User: The target is a GntR family transcriptional regulator from Streptomyces.

Target sequence: MNAGPSAAPRPESMRVLDRACLIVHRHVTTTYPPGASIPSTKQLARALELPEKHVLQGLLRLDALGEIALHTGTLPVRLRPREPHPRDRALHGAVRDRIRAGHYVPEQALPTGLLGAEFGLLPHHVRRALQFLTADGTLRFDAHGPYGPGYYVPAAIAGGESAPDPTAPARGRRREPRR

Starting minibinder sequence: MTKEEQKETLLAALEVLKDAGKLDFDVEKSVQKLIDKLGGDTDDLDEIEEELDKVWDVLQKKFKKVIDARN

Backbone model:
């Protein structure tokens, strides 16, 4: 009985999958410490009494979330809380190199959709990868940027900013990460 | 899972298979087609469910020898 506008009920097979993914998520994050290997899909399916197909989807979901790293030929590994997912490293390095090479220009918004397609990452994962660049000042997130919310290349600093401002709040000025 | 979470999970599957050199063009096209449908406003939940099951059955077969290699 629906109370106003709501989505149609999900088919039963989708509800079963959703529950299986939650079971896998809870089991992995409560049972295996960061850095530990996670049992094979077959072993987890047996232990959790779930179809292997659903366990695989649950593990892939955890990989997408950055909780584990799935590799071929080895067991999955549970990532540490601040350990970047291995796939994020490639995007991270490429963006840094492109900024240093001038392929992304100051005040440009990064094309996060194109970056996601290039590296096989969804927007959430692109944002996760770019957080490390934001933390070190290579990028600036701007919720009200001229091209909408997004990650921007910092402005070139007029007046020789590079020398006097390597320290965090060196001037007490609004060091919004670049003009 | 939401539609966005389904897309994230499918893309993670493609990433793993691509890293392993096991990503067939036909598989990638099928997954991308489903991702596009998930981004649309389809009202046919039975069609989405059936296509998801088919795609995941294909992905399961590809993954069976790749992730469980320890067996």
């Amino acid at each position: 009985m629906n109370a106003g506008p709501s989505a149609a009920p999900r088919p039963e097979s989708m509800r079963v999958l959703d529950r299986a993914c939650l079971i896998v998520h809870r089991h992995v994050t409560t049972t295996y410490p960061p850095g530990a290997s996670i049992p094979s899909t077959k072993q987890l399916a047996r232990a959790l009494e779930l179809p292997e197909k659903h366990v695989l989807q649950g593990l892939l979901r955890l990989d997408a979330l950055g909780e584990i790293a799935l590799h071929t030929g080895t067991l999955p590994v549970r990532l540490r809380p601040r350990e970047p997912h291995p796939r994020d490293r490639a995007l991270h390095g490429a963006v840094r190199d492109r900024i240093r090479a001038g392929h992304y220009v100051p005040e440009q918004a990064l094309p996060t959709g194109l970056l996601g397609a290039e590296f096989g990452l969804l927007p959430h994962h692109v944002r996760r990868a770019l957080q490390f660049l934001t933390a070190d000042g290579t990028l600036r997130f701007d919720a009200h940027g001229p091209y909408g919310p997004g990650y921007y290349v910092p402005a070139a600093i007029a007046g020789g900013e590079s020398a006097p401002d390597p320290t965090a709040p060196a001037r007490g000025r609004r060091r919004e990460p670049r003009r | 899972m939401t539609k966005e979470e389904q897309k994230e999970t499918l893309l993670a599957a493609l990433e793993v298979l691509k890293d392993a050199g096991k990503l067939d063009f036909d598989v990638e096209k099928s997954v991308q087609k489903l991702i596009d449908k998930l981004g649309g406003d389809t009202d046919d939940l039975d069609e989405i469910e059936e296509e998801l099951d088919k795609v995941w059955d294909v992905l399961q077969k590809k993954f069976k020898k790749v992730i469980d290699a320890r067996n």

Advisor: Every structure and binding verdict here comes from computation rather than experiment.

User: For the first round, comment on whether Glu49Trp/Trp56Phe in the binder favours or disfavours binding.

Advisor: It is predicted to disfavour binding heavily. Both positions lie on binder helix 3. Glu49 rests against target Pro11 and Met14 and hydrogen-bonds to Ser13, while Trp56 lies across target Lys53, Gln57 and Leu60, hydrogen-bonding to Gln57. The variant has no reliable bound structure. Phenylalanine lacks tryptophan's hydrogen-bond donor and covers less surface, which may matter, but neither change can be blamed alone. The starting design remains the current lead.

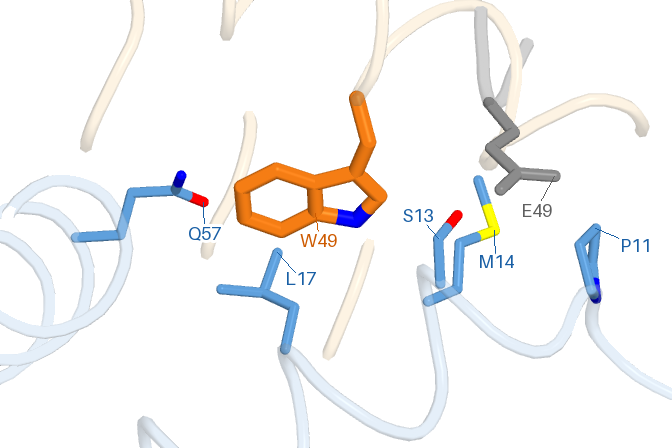
Glu49Trp overlaid on the earlier pose near target Pro11, Ser13 and Met14, with the old side chain gray, the new one orange and target residues blue. Here and below, any dashes link polar atoms that lie close in one sampled model; some don't hold up in repeat predictions, and the text doesn't count them.

User: For binding to the target, is Phe63Leu an upgrade or a downgrade?

Advisor: A predicted upgrade, and it becomes the current lead. On helix 3, Phe63 touches target Leu56 and Leu60, whereas the smaller leucine reaches only Leu56. Elsewhere, binder Thr9 meets target Arg61 and binder Glu15 gains a hydrogen bond to target His125, though binder Asp53 and Trp56 let go of target Lys53. The benefit may come from a shift in overall fit, since the local contacts do not explain it.

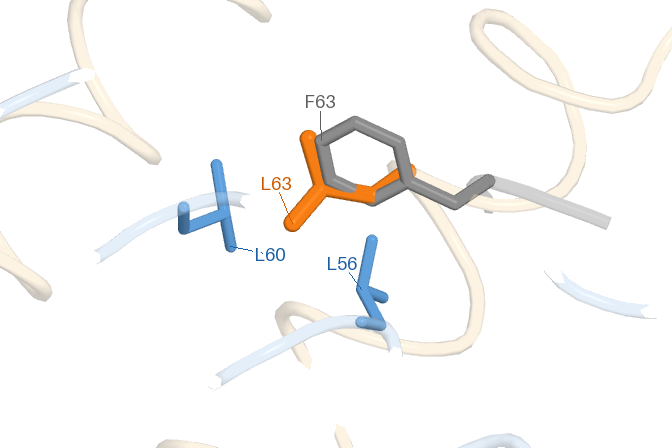
Phe63Leu beside target Leu56 and Leu60.

User: What is your best estimate of whether Ala12Glu/Ala13Leu strengthens, weakens or preserves binding?

Advisor: It weakens it greatly, by this estimate. Both helix 1 alanines sit against target Leu60, and binder Ala12 also meets target Ala64. With the replacements, no dependable complex emerges. This nonpolar patch may have little room for extra bulk or a charge, though the pair leaves their separate effects unknown.

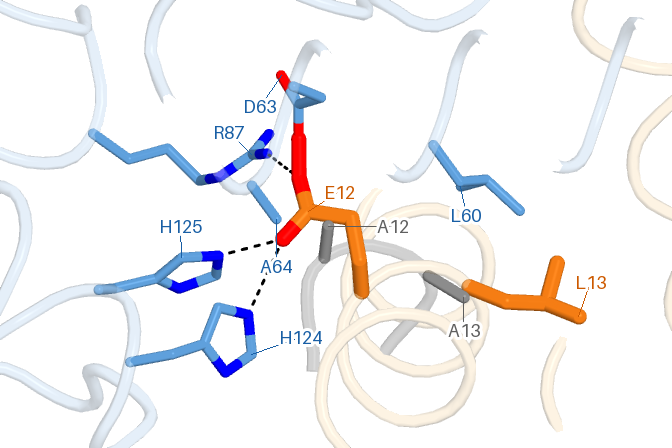
Ala12Glu/Ala13Leu near target Leu60, Asp63 and Ala64.

User: Ala20Tyr: keep or toss, binding-wise?

Advisor: Toss; predicted binding worsens sharply. Ala20, on helix 1, lies against target Thr72 in a loop, and the tyrosine variant cannot be placed on the target with confidence. A large ring probably does not fit where a methyl group does.

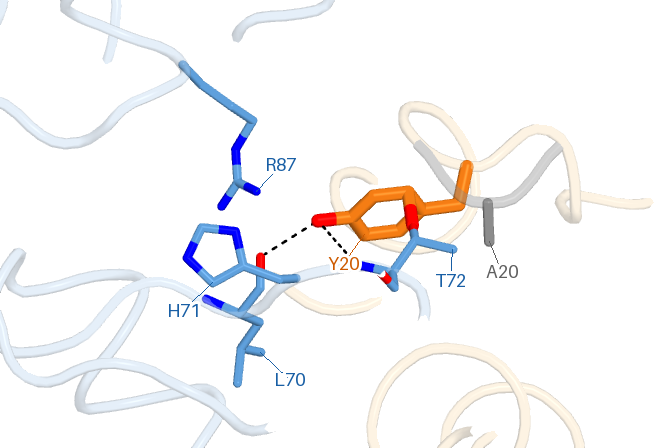
Ala20Tyr with target Leu70, His71, Thr72 and Arg87.

User: How does Ala13Met/Glu15Gly compare with the current lead in affinity?

Advisor: It falls far short in predicted affinity. Met13 still touches target Leu60, as alanine does. Gly15 only grazes target Arg87 and His125, giving up glutamate's contact with both and its hydrogen bond to His125. Binder Glu49 also loses its hydrogen bond to target Ser13. Crowding at position 13, the missing side chain at 15 and glycine's tendency to loosen a helix could all contribute.

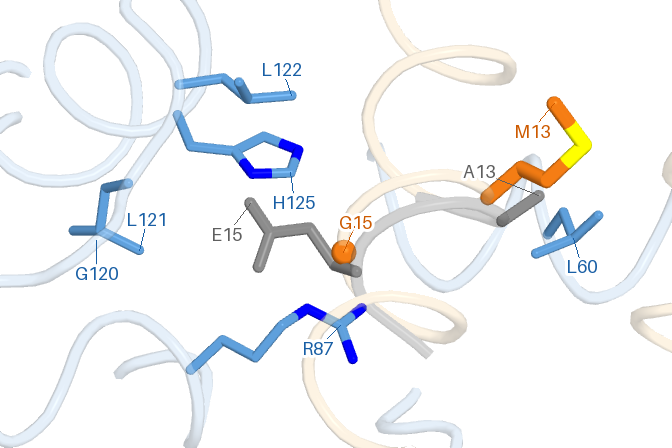
Ala13Met/Glu15Gly near target Leu60, Arg87 and His125.

User: Is the Asn71Gly variant going to bind the target worse?

Advisor: No, about equally in the prediction, so the current lead keeps Asn71. This residue ends the binder chain and only brushes target Ser40, while glycine makes no lasting contact. There seems to be little to lose here.

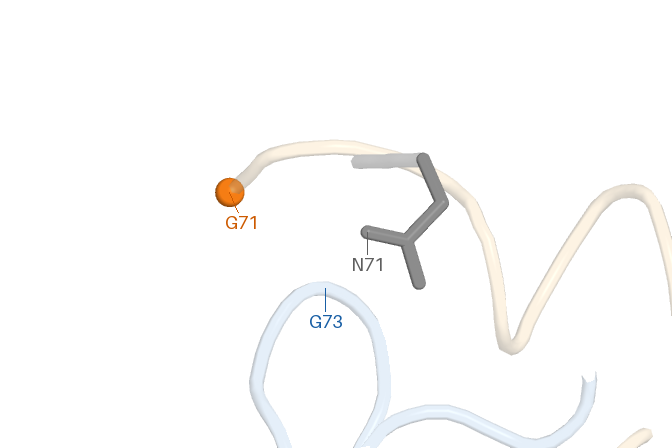
Asn71Gly near target Gly73, with the old binder overlaid on the new pose.

User: Comment on whether Leu11Glu/Leu63Phe favours or disfavours binding.

Advisor: It favours binding, as modelled, and becomes the current lead. On helix 1, Leu11 touches target His124 and His125, whereas Glu11 lies against target Leu122. The restored Phe63 reaches target Leu60 as well as Leu56, and binder Asp53 and Trp56 regain target Lys53, although binder Glu15 loses its hydrogen bond to target His125.

This design differs from the start only by Leu11Glu, so that change appears helpful when position 63 is phenylalanine. Glutamate may suit the partly polar surroundings while its carbon stem still meets a leucine.

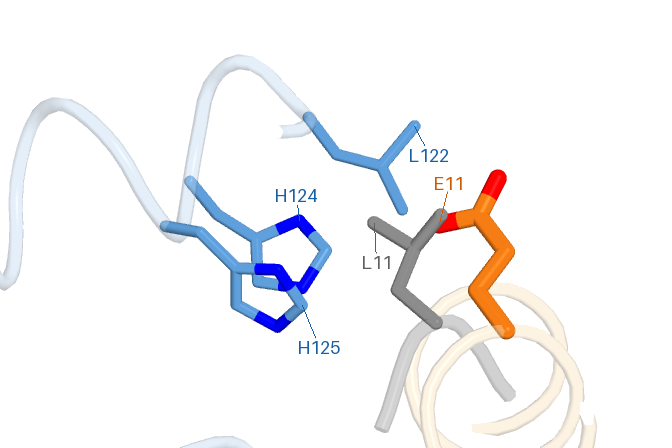
Leu11Glu with target Leu122, His124 and His125.

User: For binding, is Thr9Tyr an upgrade or a downgrade?

Advisor: A large predicted downgrade. Thr9, on helix 1, nestles against target Gln57 and Leu60. Tyrosine leaves both for target Arg61, and binder Glu5 loses its salt bridge to that arginine. The ring seems too large for threonine's place, and new hydrogen bonds elsewhere, to target Glu52 and Thr41, apparently do not compensate.

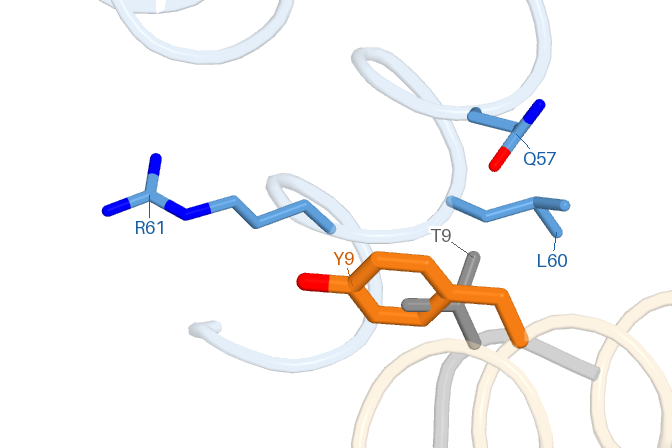
Thr9Tyr beside target Gln57, Leu60 and Arg61.

User: Could you estimate whether Thr9Lys/Val66Thr strengthens, weakens or preserves binding?

Advisor: It weakens it severely, by this estimate. In the current lead, Thr9 meets target Gln57 and Leu60, and Val66 on helix 3 meets target Thr72. The variant yields no trustworthy arrangement to inspect. Lysine would put a long, positive side chain near target Arg61, a plausible problem, but its effect cannot be separated from the added polarity at binder position 66.

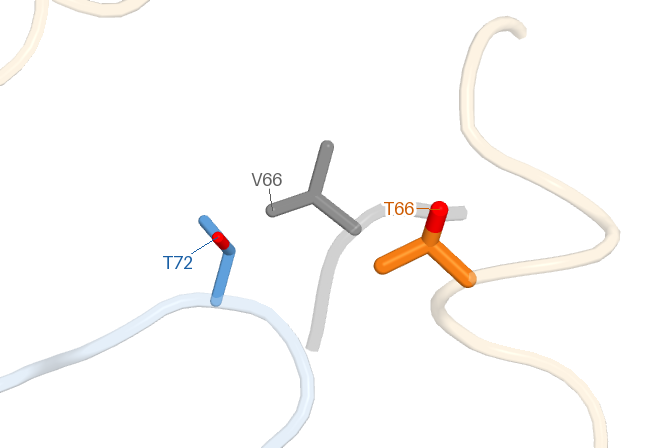
Val66Thr overlaid on the earlier pose beside target Thr72.

User: Ala13Leu/Glu49Val: keep or toss, binding-wise?

Advisor: Toss; computed binding is much worse. Ala13 touches target Leu60 and Glu49 hydrogen-bonds to target Ser13, but the variant has no convincing placement. Valine cannot make that bond, and leucine may crowd the helix against the target. Enlarging position 13 again accompanies a steep drop, though so far always alongside another change.

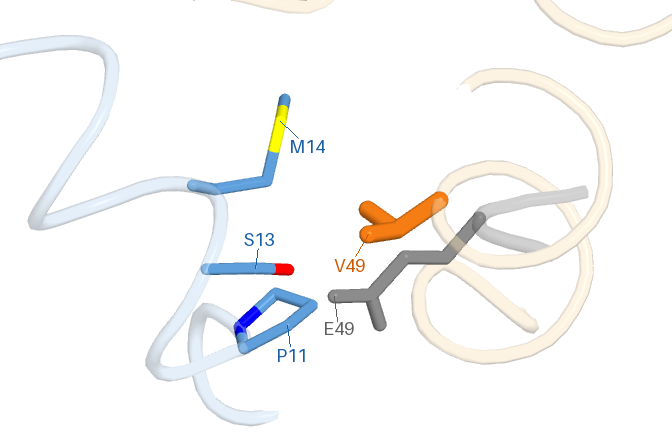
Glu49Val with target Pro11, Ser13 and Met14.

User: I would like to know how Thr9Ile compares with the current lead in affinity.

Advisor: It falls short in predicted affinity, though less drastically than tyrosine. Isoleucine keeps threonine's contacts with target Gln57 and Leu60 and adds Arg61, so the contacts alone do not explain the decline. Threonine's smaller size may simply fit better here.

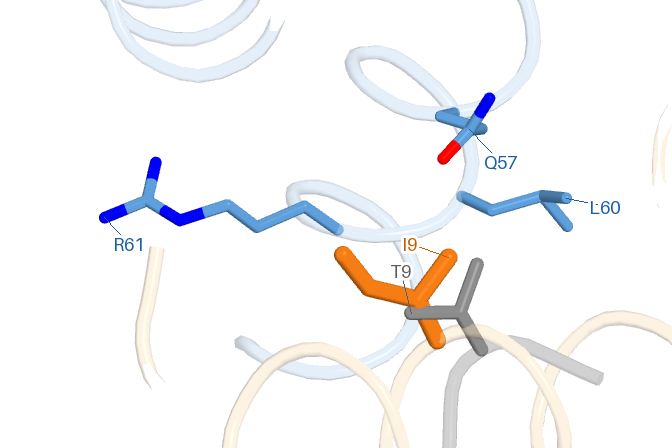
Thr9Ile beside target Gln57, Leu60 and Arg61.

User: Is the Glu15Phe variant going to bind the target worse?

Advisor: No, it is expected to bind better, and it becomes the current lead. Glu15 lies against target Arg87 and His125. Phenylalanine keeps both contacts and also reaches target Leu122. An aromatic ring can lie along the flat groups of arginine and histidine while covering a leucine, which probably accounts for the gain.

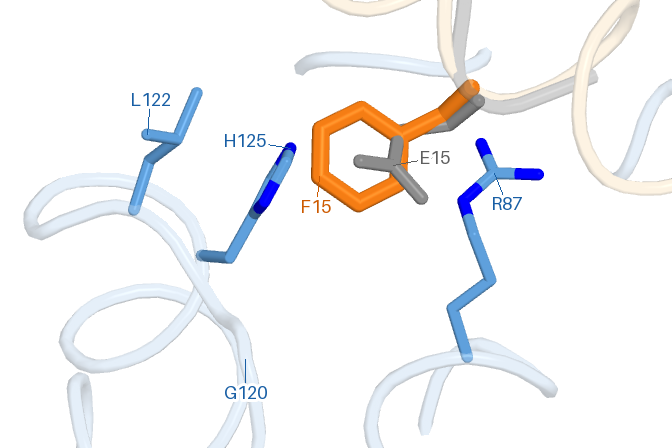
Glu15Phe among target Arg87, Leu122 and His125.

User: Comment on whether Ala12Trp/Val66Gln favours or disfavours binding.

Advisor: It disfavours binding in the prediction. Ala12 now only skims the target, whereas tryptophan presses against target Leu60, Arg61, Ala64 and His124. Gln66 keeps valine's contact with target Thr72 and adds a hydrogen bond to it. However, binder Glu8 loses its salt bridge to target Arg61, and binder Glu49 and Phe63 part from target Met14 and Leu60, respectively. The local gains seem to come at the expense of the wider fit, and either change could be responsible.

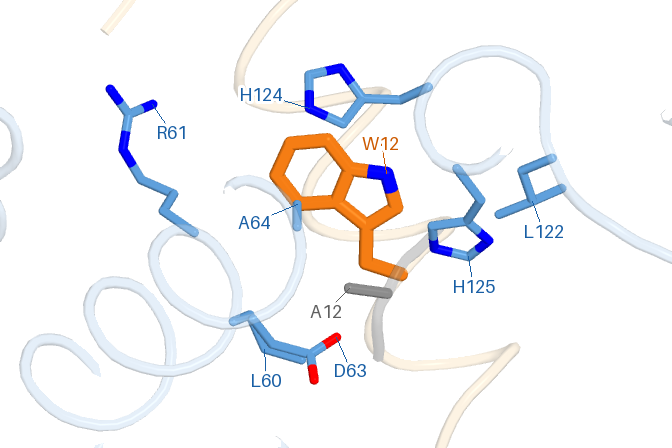
Ala12Trp with target Leu60, Arg61, Ala64 and His124.

User: For binding, is Glu49Tyr an upgrade or a downgrade?

Advisor: Neither; it is a predicted sideways move, and Glu49 stays. Tyrosine gives up the hydrogen bond to target Ser13, keeps the contacts with target Pro11 and Met14, and adds Arg10. The extra surface may offset the lost bond. This suggests that losing that bond does not by itself explain the earlier rounds involving binder position 49.

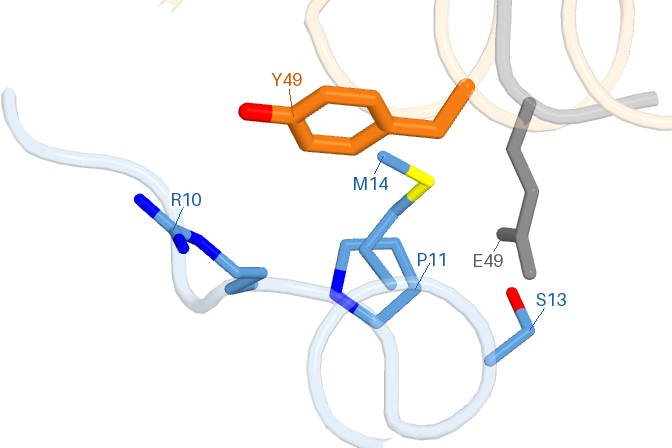
Glu49Tyr near target Arg10, Pro11, Ser13 and Met14.

User: By your best estimate, does Asp41Glu strengthen, weaken or preserve binding?

Advisor: It preserves it, by this estimate, and the current lead is unchanged. Position 41 sits in a binder loop, where neither residue makes sustained contact with the target. A slightly longer side chain with the same charge presumably alters little.

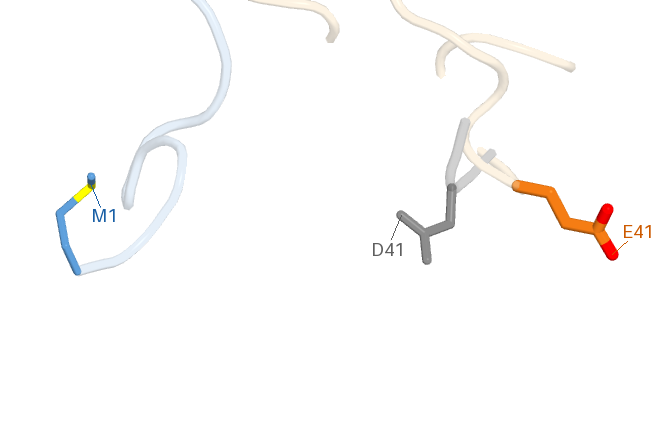
Asp41Glu shown with target Met1.

User: Glu8Lys/Ala13Leu: keep or toss, binding-wise?

Advisor: Toss; modelled binding drops steeply. Glu8, on helix 1, forms a salt bridge with target Arg61 and touches His124, while binder Ala13 meets target Leu60. How the variant would sit is unresolved. Lysine could turn attraction to the arginine into repulsion, but leucine at position 13 is also a suspect.

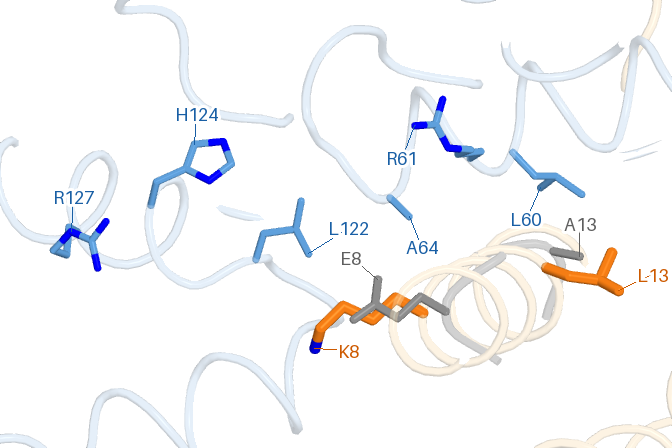
Glu8Lys/Ala13Leu near target Leu60, Arg61 and His124.

User: How does Glu5Arg/Asp57His compare with the current lead in affinity?

Advisor: Its computed affinity falls far short. Glu5 on helix 1 forms a salt bridge with target Arg61, and Asp57 on helix 3 forms one with target Lys53. Arg5 still touches the target arginine but brings like charges together, and His57 holds no stable contact. Binder Met1 also slips off target Leu17. Lost charge pairing is the likely cause, though each change's share is unknown.

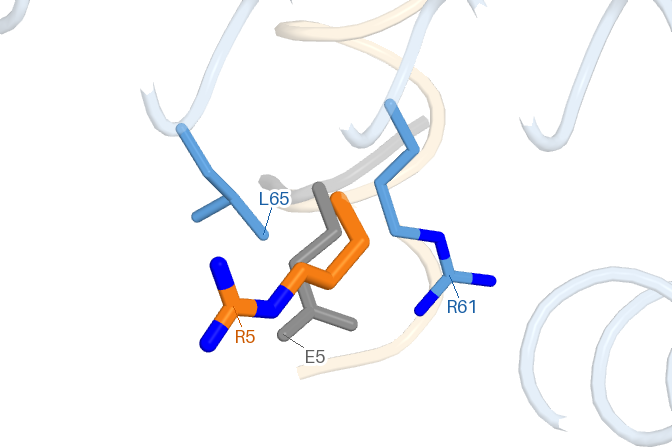
Glu5Arg beside target Arg61 and Leu65.

User: Is the Ala13Phe variant going to bind the target worse?

Advisor: Yes, far worse, according to the prediction. Phenylalanine keeps alanine's contact with target Leu60 and adds Leu56, and binder Glu8 gains a salt bridge to target Arg127. Yet binder Glu49 loses target Met14, and binder Trp56 loses target Lys53. The ring may act as a wedge that unsettles helix 3. Here a larger residue at position 13 is tested alone, which supports crowding as a factor in the leucine and methionine rounds too.

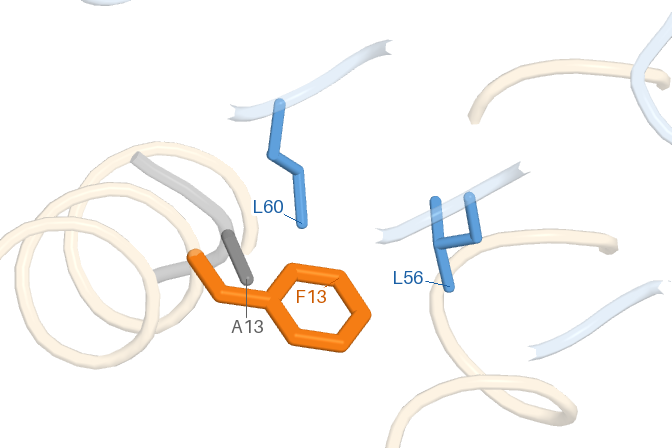
Ala13Phe beside target Leu56 and Leu60.

User: Which design ranks best overall?

Advisor: The current lead, which differs from the start by Leu11Glu/Glu15Phe, with position 63 back at phenylalanine. Its predicted binding is far better than that of the start, and its interface is modelled with confidence.

Final sequence: MTKEEQKETLEAALFVLKDAGKLDFDVEKSVQKLIDKLGGDTDDLDEIEEELDKVWDVLQKKFKKVIDARN

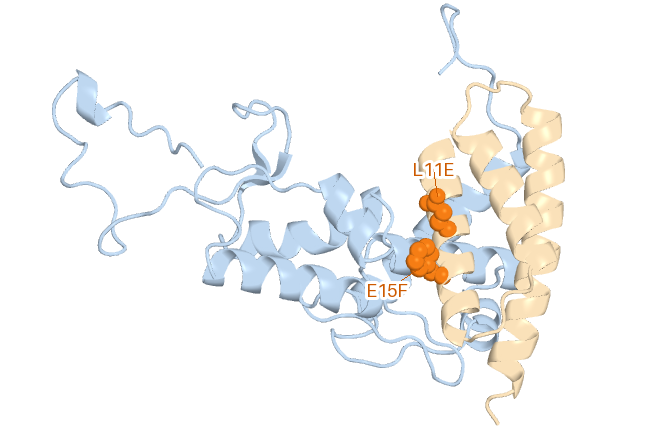
The whole final complex, with the target pale blue, the binder pale orange and the side chains that differ from the start as orange spheres.

User: What does this target want from a binder?

Advisor: The predictions favour two helices fitted closely around target Leu60. Binder helix 1 does best with small residues at Thr9, Ala12 and Ala13, and at Ala20 beside target Thr72, although the evidence for position 12 comes only from paired changes. Helix 3 supplies the large side chains, with Trp56 across target Lys53, Gln57 and Leu60, and phenylalanine or leucine at position 63 against target Leu56. Near target Leu122, the favoured binder residues are Glu11 and the aromatic Phe15, whose ring also meets target Arg87 and His125.

The predictions also favour acidic residues facing the target's positive charges: binder Glu5 and Glu8 at target Arg61, and binder Asp53 and Asp57 at target Lys53. Binder positions 41 and 71 tolerate the changes tried, and position 49 accepts tyrosine as well as glutamate. The things to avoid, by these predictions, are positive charge near target Arg61 and extra bulk at the small helix 1 positions, even where it adds contacts.